Side-chain edits to an antibody Fv against the toxin RelE

The starting design was an antibody Fv modelled against the addiction module toxin RelE from Cyanophyceae, with its heavy chain (HC) along a strand and its light chain (LC) across neighbouring helices. Every structure and binding effect here was computed, not measured.

Target: MKRPVVLTPQTEQDLEKIYDWYEQRNKGLGSEFIRIIDANLSQIQRYPGAHPVVRKNIRRKIIRRFPYALFYIITETQIVIIACLHLKQDLQQQSRLQ

Starting design: VH: EVQLVESGGGLVQPGKSLKLSCEASGFKLGNFRMHWVRQAPGRGLESVAYISFDGDEKKYADAVKGRFTVSRDNAKNLLFLQMNILKSEDTAMYYCARQRFSTGYWGQGTMVTVSS VL: DIQMTQSPSSLPASLGDRVTINCQASQDTRRRVNWYQQKPGKAPKLLIYYADILADGVPSRFSGSGSGRDSSFTISSLESEDIGSYYCQQSPDYFLTFGPGTKLEIK

The two are predicted to dock like this:
Amino acid sequence: MKRPVVLTPQTEQDLEKIYDWYEQRNKGLGSEFIRIIDANLSQIQRYPGAHPVVRKNIRRKIIRRFPYALFYIITETQIVIIACLHLKQDLQQQSRLQ
Amino acid sequence: EVQLVESGGGLVQPGKSLKLSCEASGFKLGNFRMHWVRQAPGRGLESVAYISFDGDEKKYADAVKGRFTVSRDNAKNLLFLQMNILKSEDTAMYYCARQRFSTGYWGQGTMVTVSS
Amino acid sequence: DIQMTQSPSSLPASLGDRVTINCQASQDTRRRVNWYQQKPGKAPKLLIYYADILADGVPSRFSGSGSGRDSSFTISSLESEDIGSYYCQQSPDYFLTFGPGTKLEIK
Repeated sequence: MKRPVVLTPQTEQDLEKIYDWYEQRNKGLGSEFIRIIDANLSQIQRYPGAHPVVRKNIRRKIIRRFPYALFYIITETQIVIIACLHLKQDLQQQSRLQ
Repeated sequence: EVQLVESGGGLVQPGKSLKLSCEASGFKLGNFRMHWVRQAPGRGLESVAYISFDGDEKKYADAVKGRFTVSRDNAKNLLFLQMNILKSEDTAMYYCARQRFSTGYWGQGTMVTVSS
Repeated sequence: DIQMTQSPSSLPASLGDRVTINCQASQDTRRRVNWYQQKPGKAPKLLIYYADILADGVPSRFSGSGSGRDSSFTISSLESEDIGSYYCQQSPDYFLTFGPGTKLEIK
């Protein structure tokens, strides 16, 4: 009965950019970020309704240990991760949550 | 259950064409980047083709450029590989693979044999 | 084009051995290197991704590491079920590039 968790193309780009940024700073830190993202995707899949709605039907899960959040939508058939954004990002980045 | 099932392989003469299919179940194909990977008997893995989520971007191994075309029908959950002007060196097991971070889900493969 | 090499090409080993397979890319991998196991007649199975992340259901005796152009894959204590071929892989611009493979055999 678990809905599959899927990433939009933009979310994949978000994660790749963040990974590259952390790896350039410290070897292995990007891998730790990805490991934590995978864990958070599993938590969203298990408890999709546990995290607050922040805009329309978009929910936000704050990522522990990194200053990022995952944004997602629950549909009848799947959970769609639509962004991974820094907690302090400006309003232009927030437009993707339309 | 996530599954990928390839079909359309077989024995074919050089210069002929085949079209391979990969049917996805348990997920929406359109949410994933997809790949075709082949393995000649007794040889290593070789990437053949890549296709983006909606097919806007496609990439091919040099050995198949101009002869092979990857495509997808996301509404039907199908991935295709059109193989034209087949050569004996195209003989291989052909796999489709789904990408998220890595290619963690593969089909069982379909065998293509190109022989006189 | 990215080139990947892999050593050794064939690795005879005994049960219980610590086994290491090395992979080198022609360019900095930025630790985006994956490792696959392939049993005869089967599709490849992902073991490690992003240099050192263990895939789901993969035993902890498997591990990976990497820096720059160099990556390695280790089995801490070889078991009979580990026999097969191993491939490193990266995907610059999403197109997959595999190393030539290492055949792991019982000595």

Numbering is sequential along each chain, and residues without an HC or LC prefix are the target's. HC loops covered Val6, Leu7, Pro9 and Glu12, while HC Phe101 reached Leu15 and Ile34. LC Arg30, LC Arg31 and LC Arg32 faced Tyr19 and the acidic Asp20 and Glu23. Each candidate was built on the best design so far, the baseline, and compared with it.

The first candidate, LC Arg30 to Asn with LC Arg32 to Asn, was expected to bind much more weakly than the baseline. Both arginines had formed salt bridges with Asp20, and the variant had no reliable pose. Removing all the positive charge paired with that acid may have been too much.

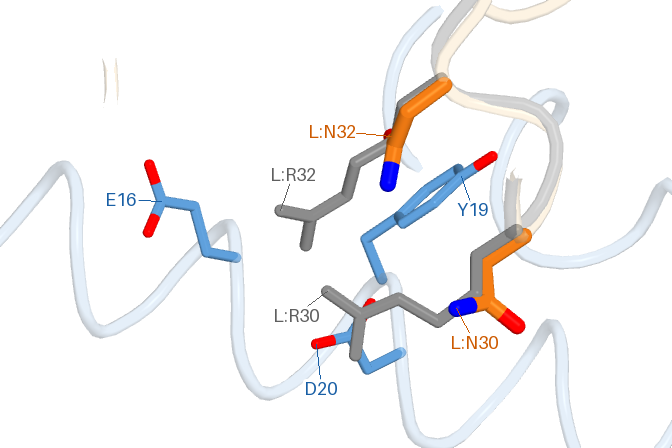
LC Arg30 to Asn and LC Arg32 to Asn on the baseline pose near Glu16, Tyr19 and Asp20, with old side chains gray, new ones orange and target residues blue. Here and below, any dashes link polar atoms that lie close in one sampled model; some don't hold up in repeat predictions, and the text doesn't count them.

Combining LC Arg30 to Gly with LC Arg32 to Lys lowered predicted affinity. Lysine kept a charge that could pair with Asp20, whereas glycine offered no side chain and loosened the backbone. With no trustworthy pose, the cause stayed uncertain.

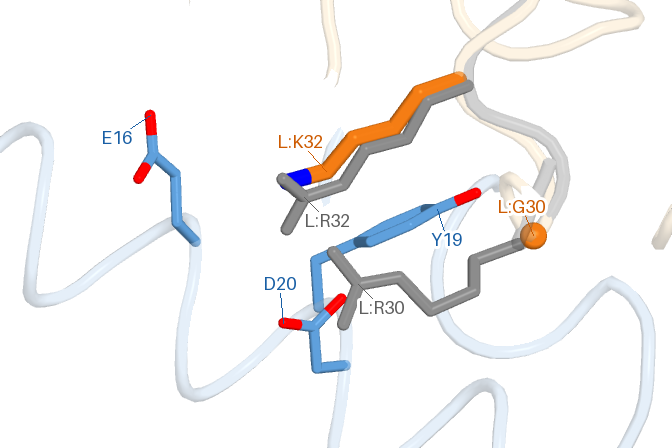
LC Arg30 to Gly and LC Arg32 to Lys on the baseline pose near Glu16, Tyr19 and Asp20.

With HC Asn31 to Tyr, predicted binding improved. Asparagine had touched only Val6, but tyrosine also lay against Thr8 and Val80. The broad ring probably covered more of this largely nonpolar strand surface. This became the baseline.

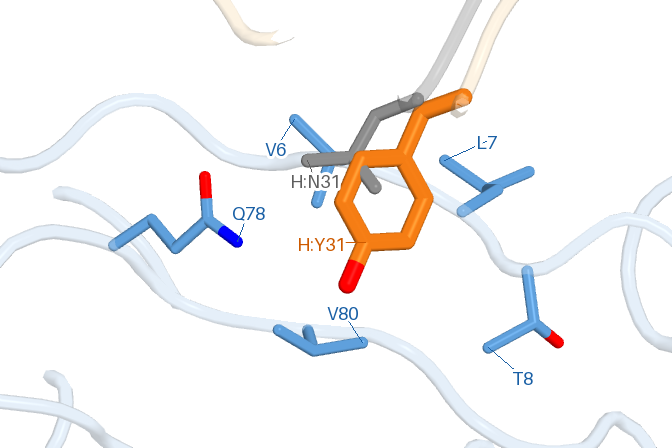
HC Asn31 to Tyr beside Val6, Thr8 and Val80.

The candidate with HC Arg100 to Leu and LC Tyr50 to Gly was expected to bind far more weakly. HC Arg100 had hydrogen bonded to the Val5 backbone and rested on Leu7, while LC Tyr50 had packed against Tyr19 and Ile34. No dependable pose emerged. Leucine lacks a side-chain donor and glycine lacks the ring, so either could have been responsible.

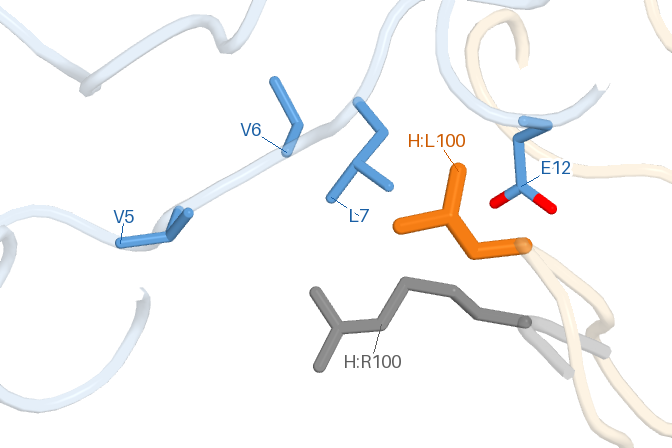
HC Arg100 to Leu on the baseline pose near Val5 and Leu7.

Pairing HC Tyr31 to Met with HC Arg33 to His cut predicted affinity sharply. The ring over Val6, Thr8 and Val80 was gone, as was the arginine bridging to Glu12 and Glu16. Histidine is shorter and mostly neutral, so it was probably a poor substitute, but the model found no convincing pose and the edits could not be separated.

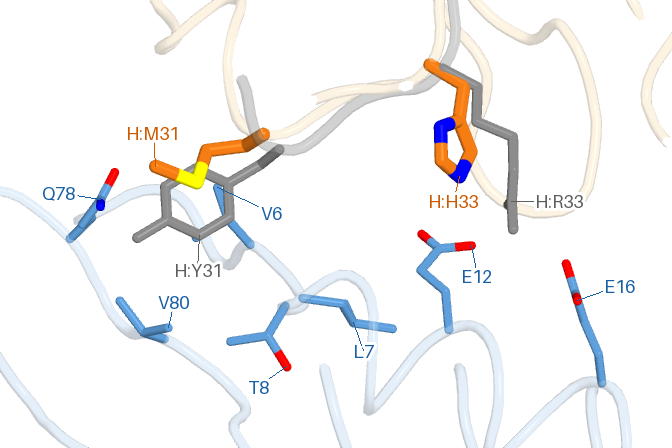
HC Tyr31 to Met and HC Arg33 to His on the baseline pose near Val6, Thr8, Glu12, Glu16 and Val80.

With LC Arg32 to Lys alone, predicted binding held. Lysine preserved the Tyr19 packing and the Asp20 salt bridge, giving up a hydrogen bond to the Glu16 backbone. A long, positive side chain seemed sufficient here, which pointed to the glycine as the likelier problem in the second candidate. The baseline kept arginine.

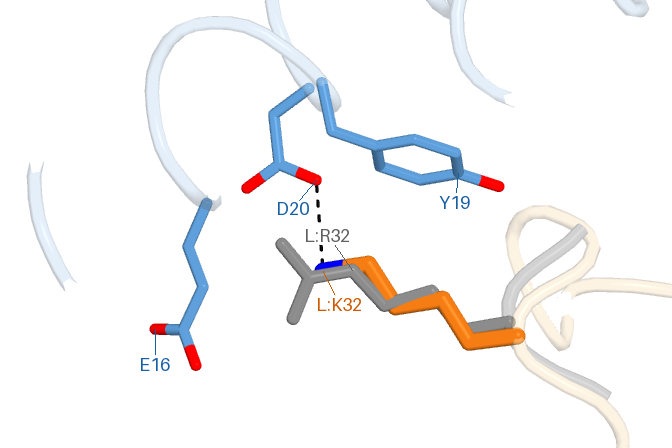
LC Arg32 to Lys beside Glu16, Tyr19 and Asp20.

The variant with LC Arg30 to Leu and LC Arg31 to His was expected to bind more weakly. Leucine only grazed Tyr19 and Glu23, losing the bonds to Tyr19 and Asp20. Histidine kept its backbone bond to Tyr19 and hydrogen bonded to Ser31, but lost the Glu23 salt bridge and the reach to Lys27 and Gly28. HC Arg100 also slipped off Leu7. The pair probably left this acidic patch short of polar partners.

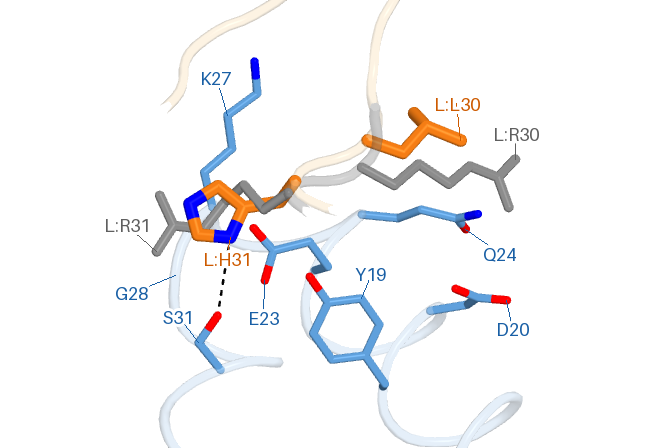
LC Arg30 to Leu and LC Arg31 to His beside Tyr19, Asp20, Glu23, Lys27 and Ser31.

Changing LC Arg31 to Glu lowered predicted affinity greatly. Arginine had paired with Glu23, and the variant could not be placed with confidence. Repulsion between the new carboxylate and that acid was a plausible reason.

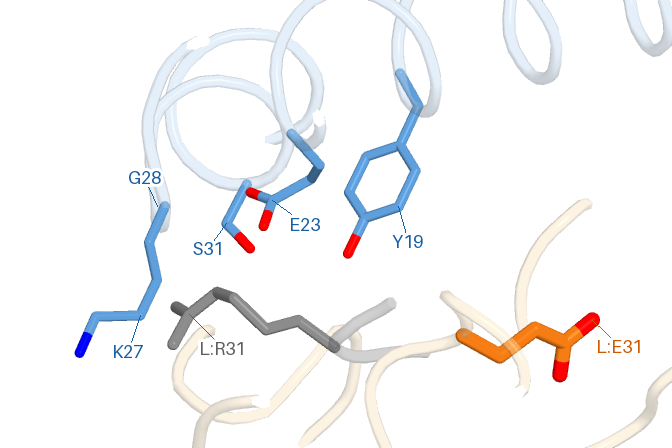
LC Arg31 to Glu on the baseline pose near Tyr19, Glu23 and Lys27.

With HC Phe53 to Tyr and LC Arg30 to Asn, predicted binding improved greatly. Tyrosine stayed on Pro9, and its added hydroxyl allowed a hydrogen bond to Glu12, which phenylalanine had merely touched. Asparagine kept the backbone bond to Tyr19 and replaced the Asp20 salt bridge with a hydrogen bond. HC Phe101 also gained contact with Asp38. Neither edit could be credited alone, but a neutral residue apparently sufficed at LC position 30 while LC Arg32 supplied the charge. Both edits joined the baseline.

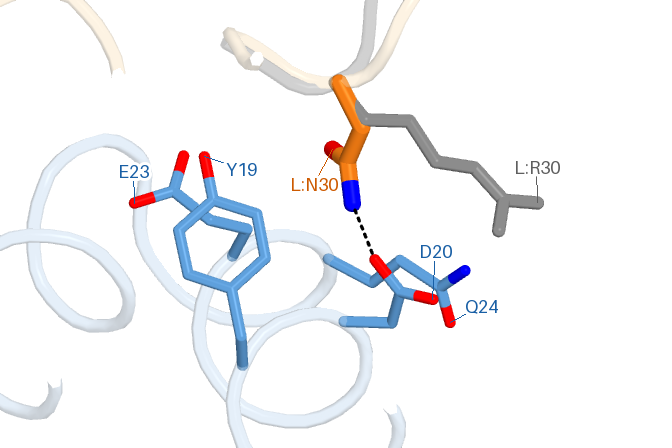
LC Arg30 to Asn beside Tyr19, Asp20 and Glu23.

The LC Arg31 to Gly variant was expected to bind much more weakly. Its backbone still bonded to Tyr19, but the Glu23 salt bridge and the packing on Glu23 and Lys27 disappeared. Elsewhere, LC Asp52 gained a hydrogen bond to Ser31 and HC Phe101 left Asp38. Since glycine brings no repelling charge, the arginine side chain itself appeared to matter.

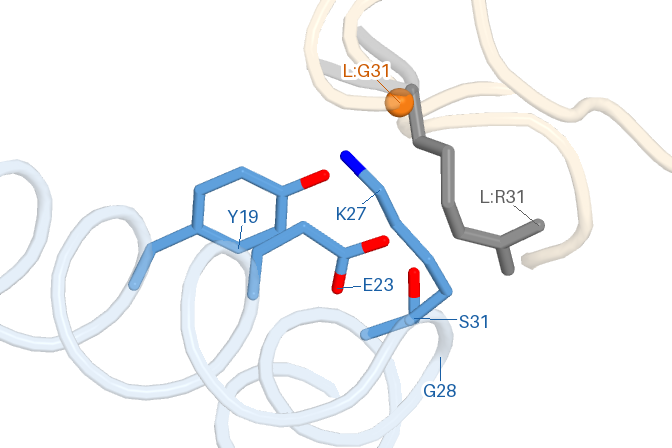
LC Arg31 to Gly beside Tyr19, Glu23 and Lys27.

Together, LC Arg32 to Lys and LC Ser91 to Gly left predicted affinity about unchanged. Lysine again served Tyr19 and Asp20, and LC position 91 had no lasting target contact either way. LC Tyr94 lost its hold on Glu16, while HC Tyr53 gained packing on Glu12. The LC contacts with Glu16 looked dispensable, and neither edit was kept.

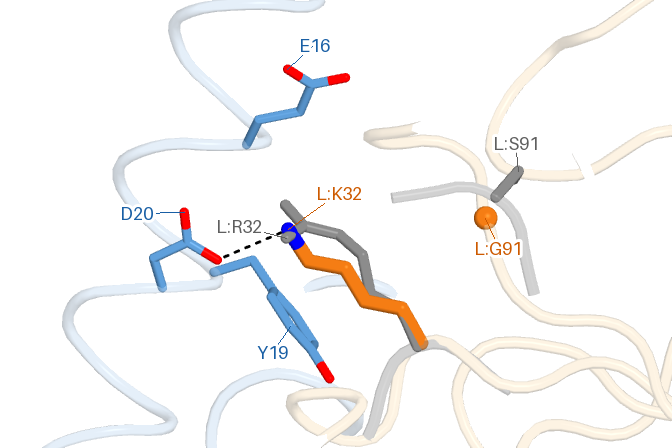
LC Arg32 to Lys and LC Ser91 to Gly, with Glu16, Tyr19 and Asp20.

With HC Lys28 to Asp and HC Asp56 to Ser, predicted binding improved. Lysine had rested on Gln78, which aspartate only brushed, and HC position 56 made no steady contact before or after. The contacts did not explain the gain. Both edits were carried forward.

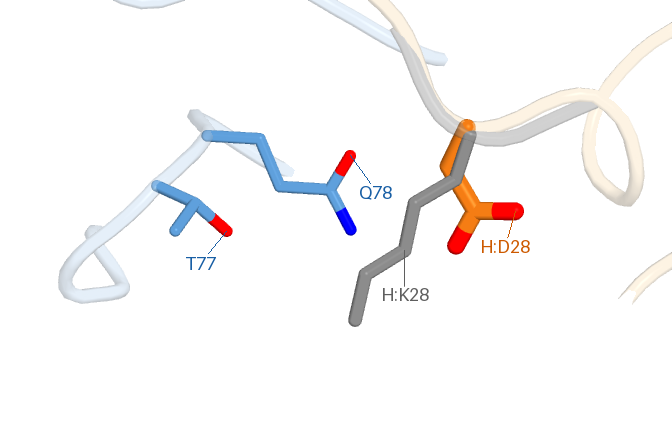
HC Lys28 to Asp beside Thr77 and Gln78.

On this new baseline, the LC Arg32 to Lys variant was expected to bind about equally well. Either residue packed on Tyr19 and paired with Asp20, although LC Arg31 lost touch with Lys27 in the variant. Charge and reach again seemed to matter more than the exact end group. Arginine stayed.

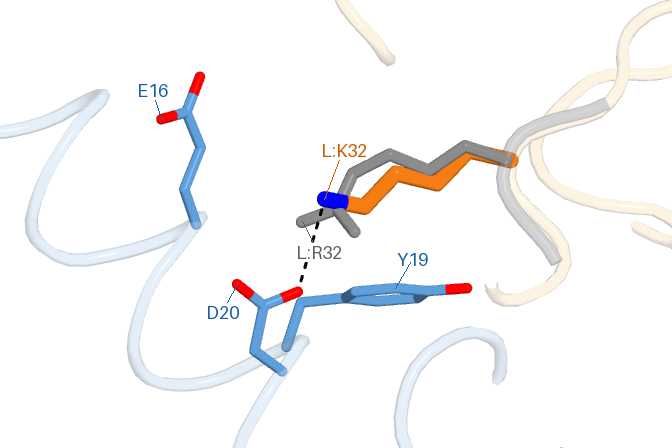
LC Arg32 to Lys beside Glu16, Tyr19 and Asp20.

Combining HC Gln99 to Arg with LC Ile53 to Leu kept predicted affinity about level. HC position 99 made no stable contact with either residue, and leucine covered Ser31, Ile34 and Arg35 as isoleucine had, probably because the two are so similar in size and character. The salt bridge from LC Asp52 to Arg35 vanished without an evident net cost. The baseline was unchanged.

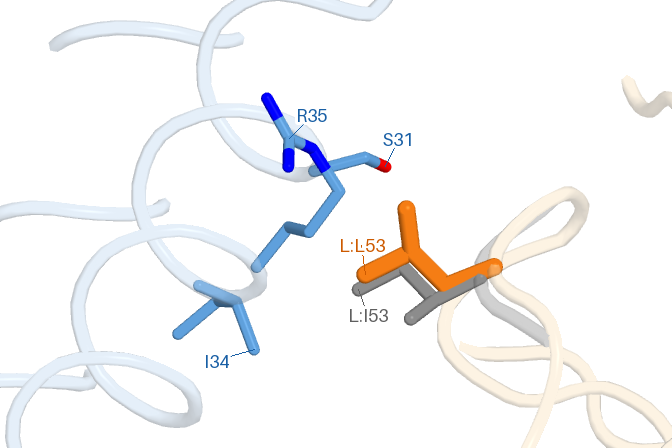
LC Ile53 to Leu beside Ser31, Ile34 and Arg35.

With HC Arg100 to Glu and LC Asp93 to Ser, predicted binding worsened greatly. No credible pose was found. LC Asp93 had made no steady contact, so suspicion fell on HC position 100, where glutamate, like leucine earlier, could not donate a side-chain hydrogen bond to the Val5 backbone. That position was never edited alone, however.

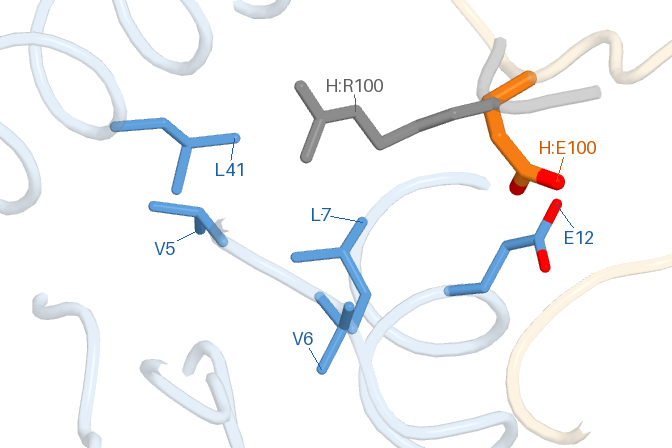
HC Arg100 to Glu on the baseline pose near Val5, Leu7 and Glu12.

The HC Ser102 to Ile variant was expected to bind far more weakly. Serine had no persistent target contact, whereas isoleucine pressed on Asp38 and HC Phe101 lost its contact there. A bulky, nonpolar group against a carboxylate may have been unfavorable, or may have disturbed the loop.

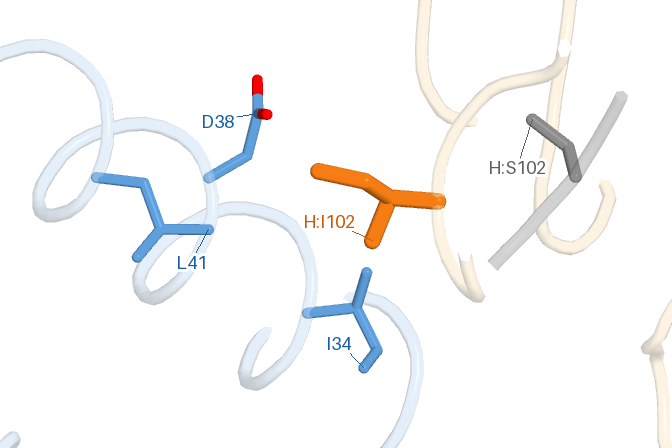
HC Ser102 to Ile near Ile34, Asp38 and Leu41, with the baseline laid onto the variant's pose.

Changing LC Asn30 to Gly reduced predicted affinity sharply. Asparagine had bonded to Tyr19 and Asp20 and touched Glu23, but glycine held none of these, even through its backbone. New contacts from HC Arg33 to Glu16 and from LC Arg31 to Gly28 did not compensate. As with the earlier glycine and leucine, the position seemed to need a polar side chain.

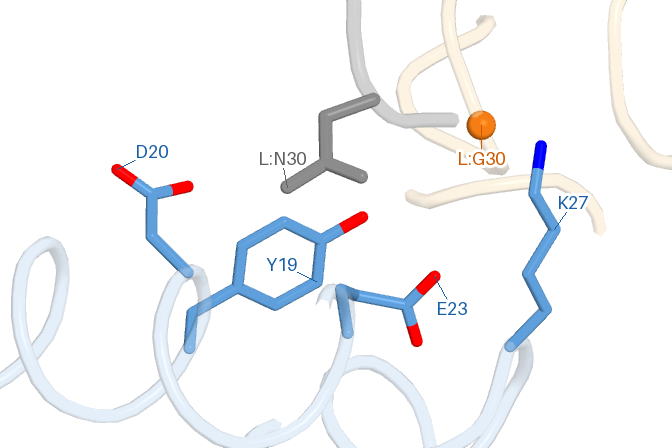
LC Asn30 to Gly beside Tyr19, Asp20 and Glu23.

The best design overall carried HC Lys28 to Asp, HC Asn31 to Tyr, HC Phe53 to Tyr, HC Asp56 to Ser and LC Arg30 to Asn. It had a confidently modelled interface and was predicted to bind far better than the start.

Final design: VH: EVQLVESGGGLVQPGKSLKLSCEASGFDLGYFRMHWVRQAPGRGLESVAYISYDGSEKKYADAVKGRFTVSRDNAKNLLFLQMNILKSEDTAMYYCARQRFSTGYWGQGTMVTVSS VL: DIQMTQSPSSLPASLGDRVTINCQASQDTNRRVNWYQQKPGKAPKLLIYYADILADGVPSRFSGSGSGRDSSFTISSLESEDIGSYYCQQSPDYFLTFGPGTKLEIK

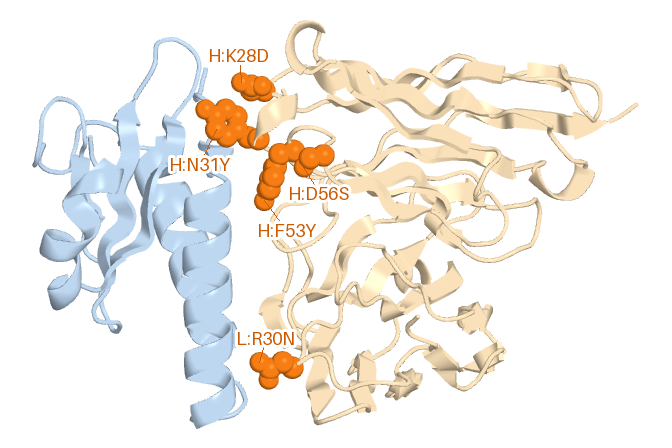
The final complex, with the target pale blue, the binder pale orange and the side chains changed from the start as orange spheres.

Along the target's acidic helix, the predictions favored arginine at LC position 31 for Glu23, arginine or lysine at LC position 32 for Tyr19 and Asp20, and a hydrogen-bonding side chain such as asparagine at LC position 30. On the strand, they favored tyrosine at HC position 31 over Val6, Thr8 and Val80.

With less direct evidence, they supported HC Tyr53 and HC Arg33 at Glu12, HC Arg100 against Val5 and Leu7, and LC Tyr50 on Tyr19 and Ile34. HC Phe101, never edited, packed beside Ile34, as did either isoleucine or leucine at LC position 53. The predictions argued against glycine at LC positions 30 and 31, an acid facing Glu23, leaving Asp20 without a positive partner, and replacing the small HC Ser102 with nonpolar bulk next to Asp38.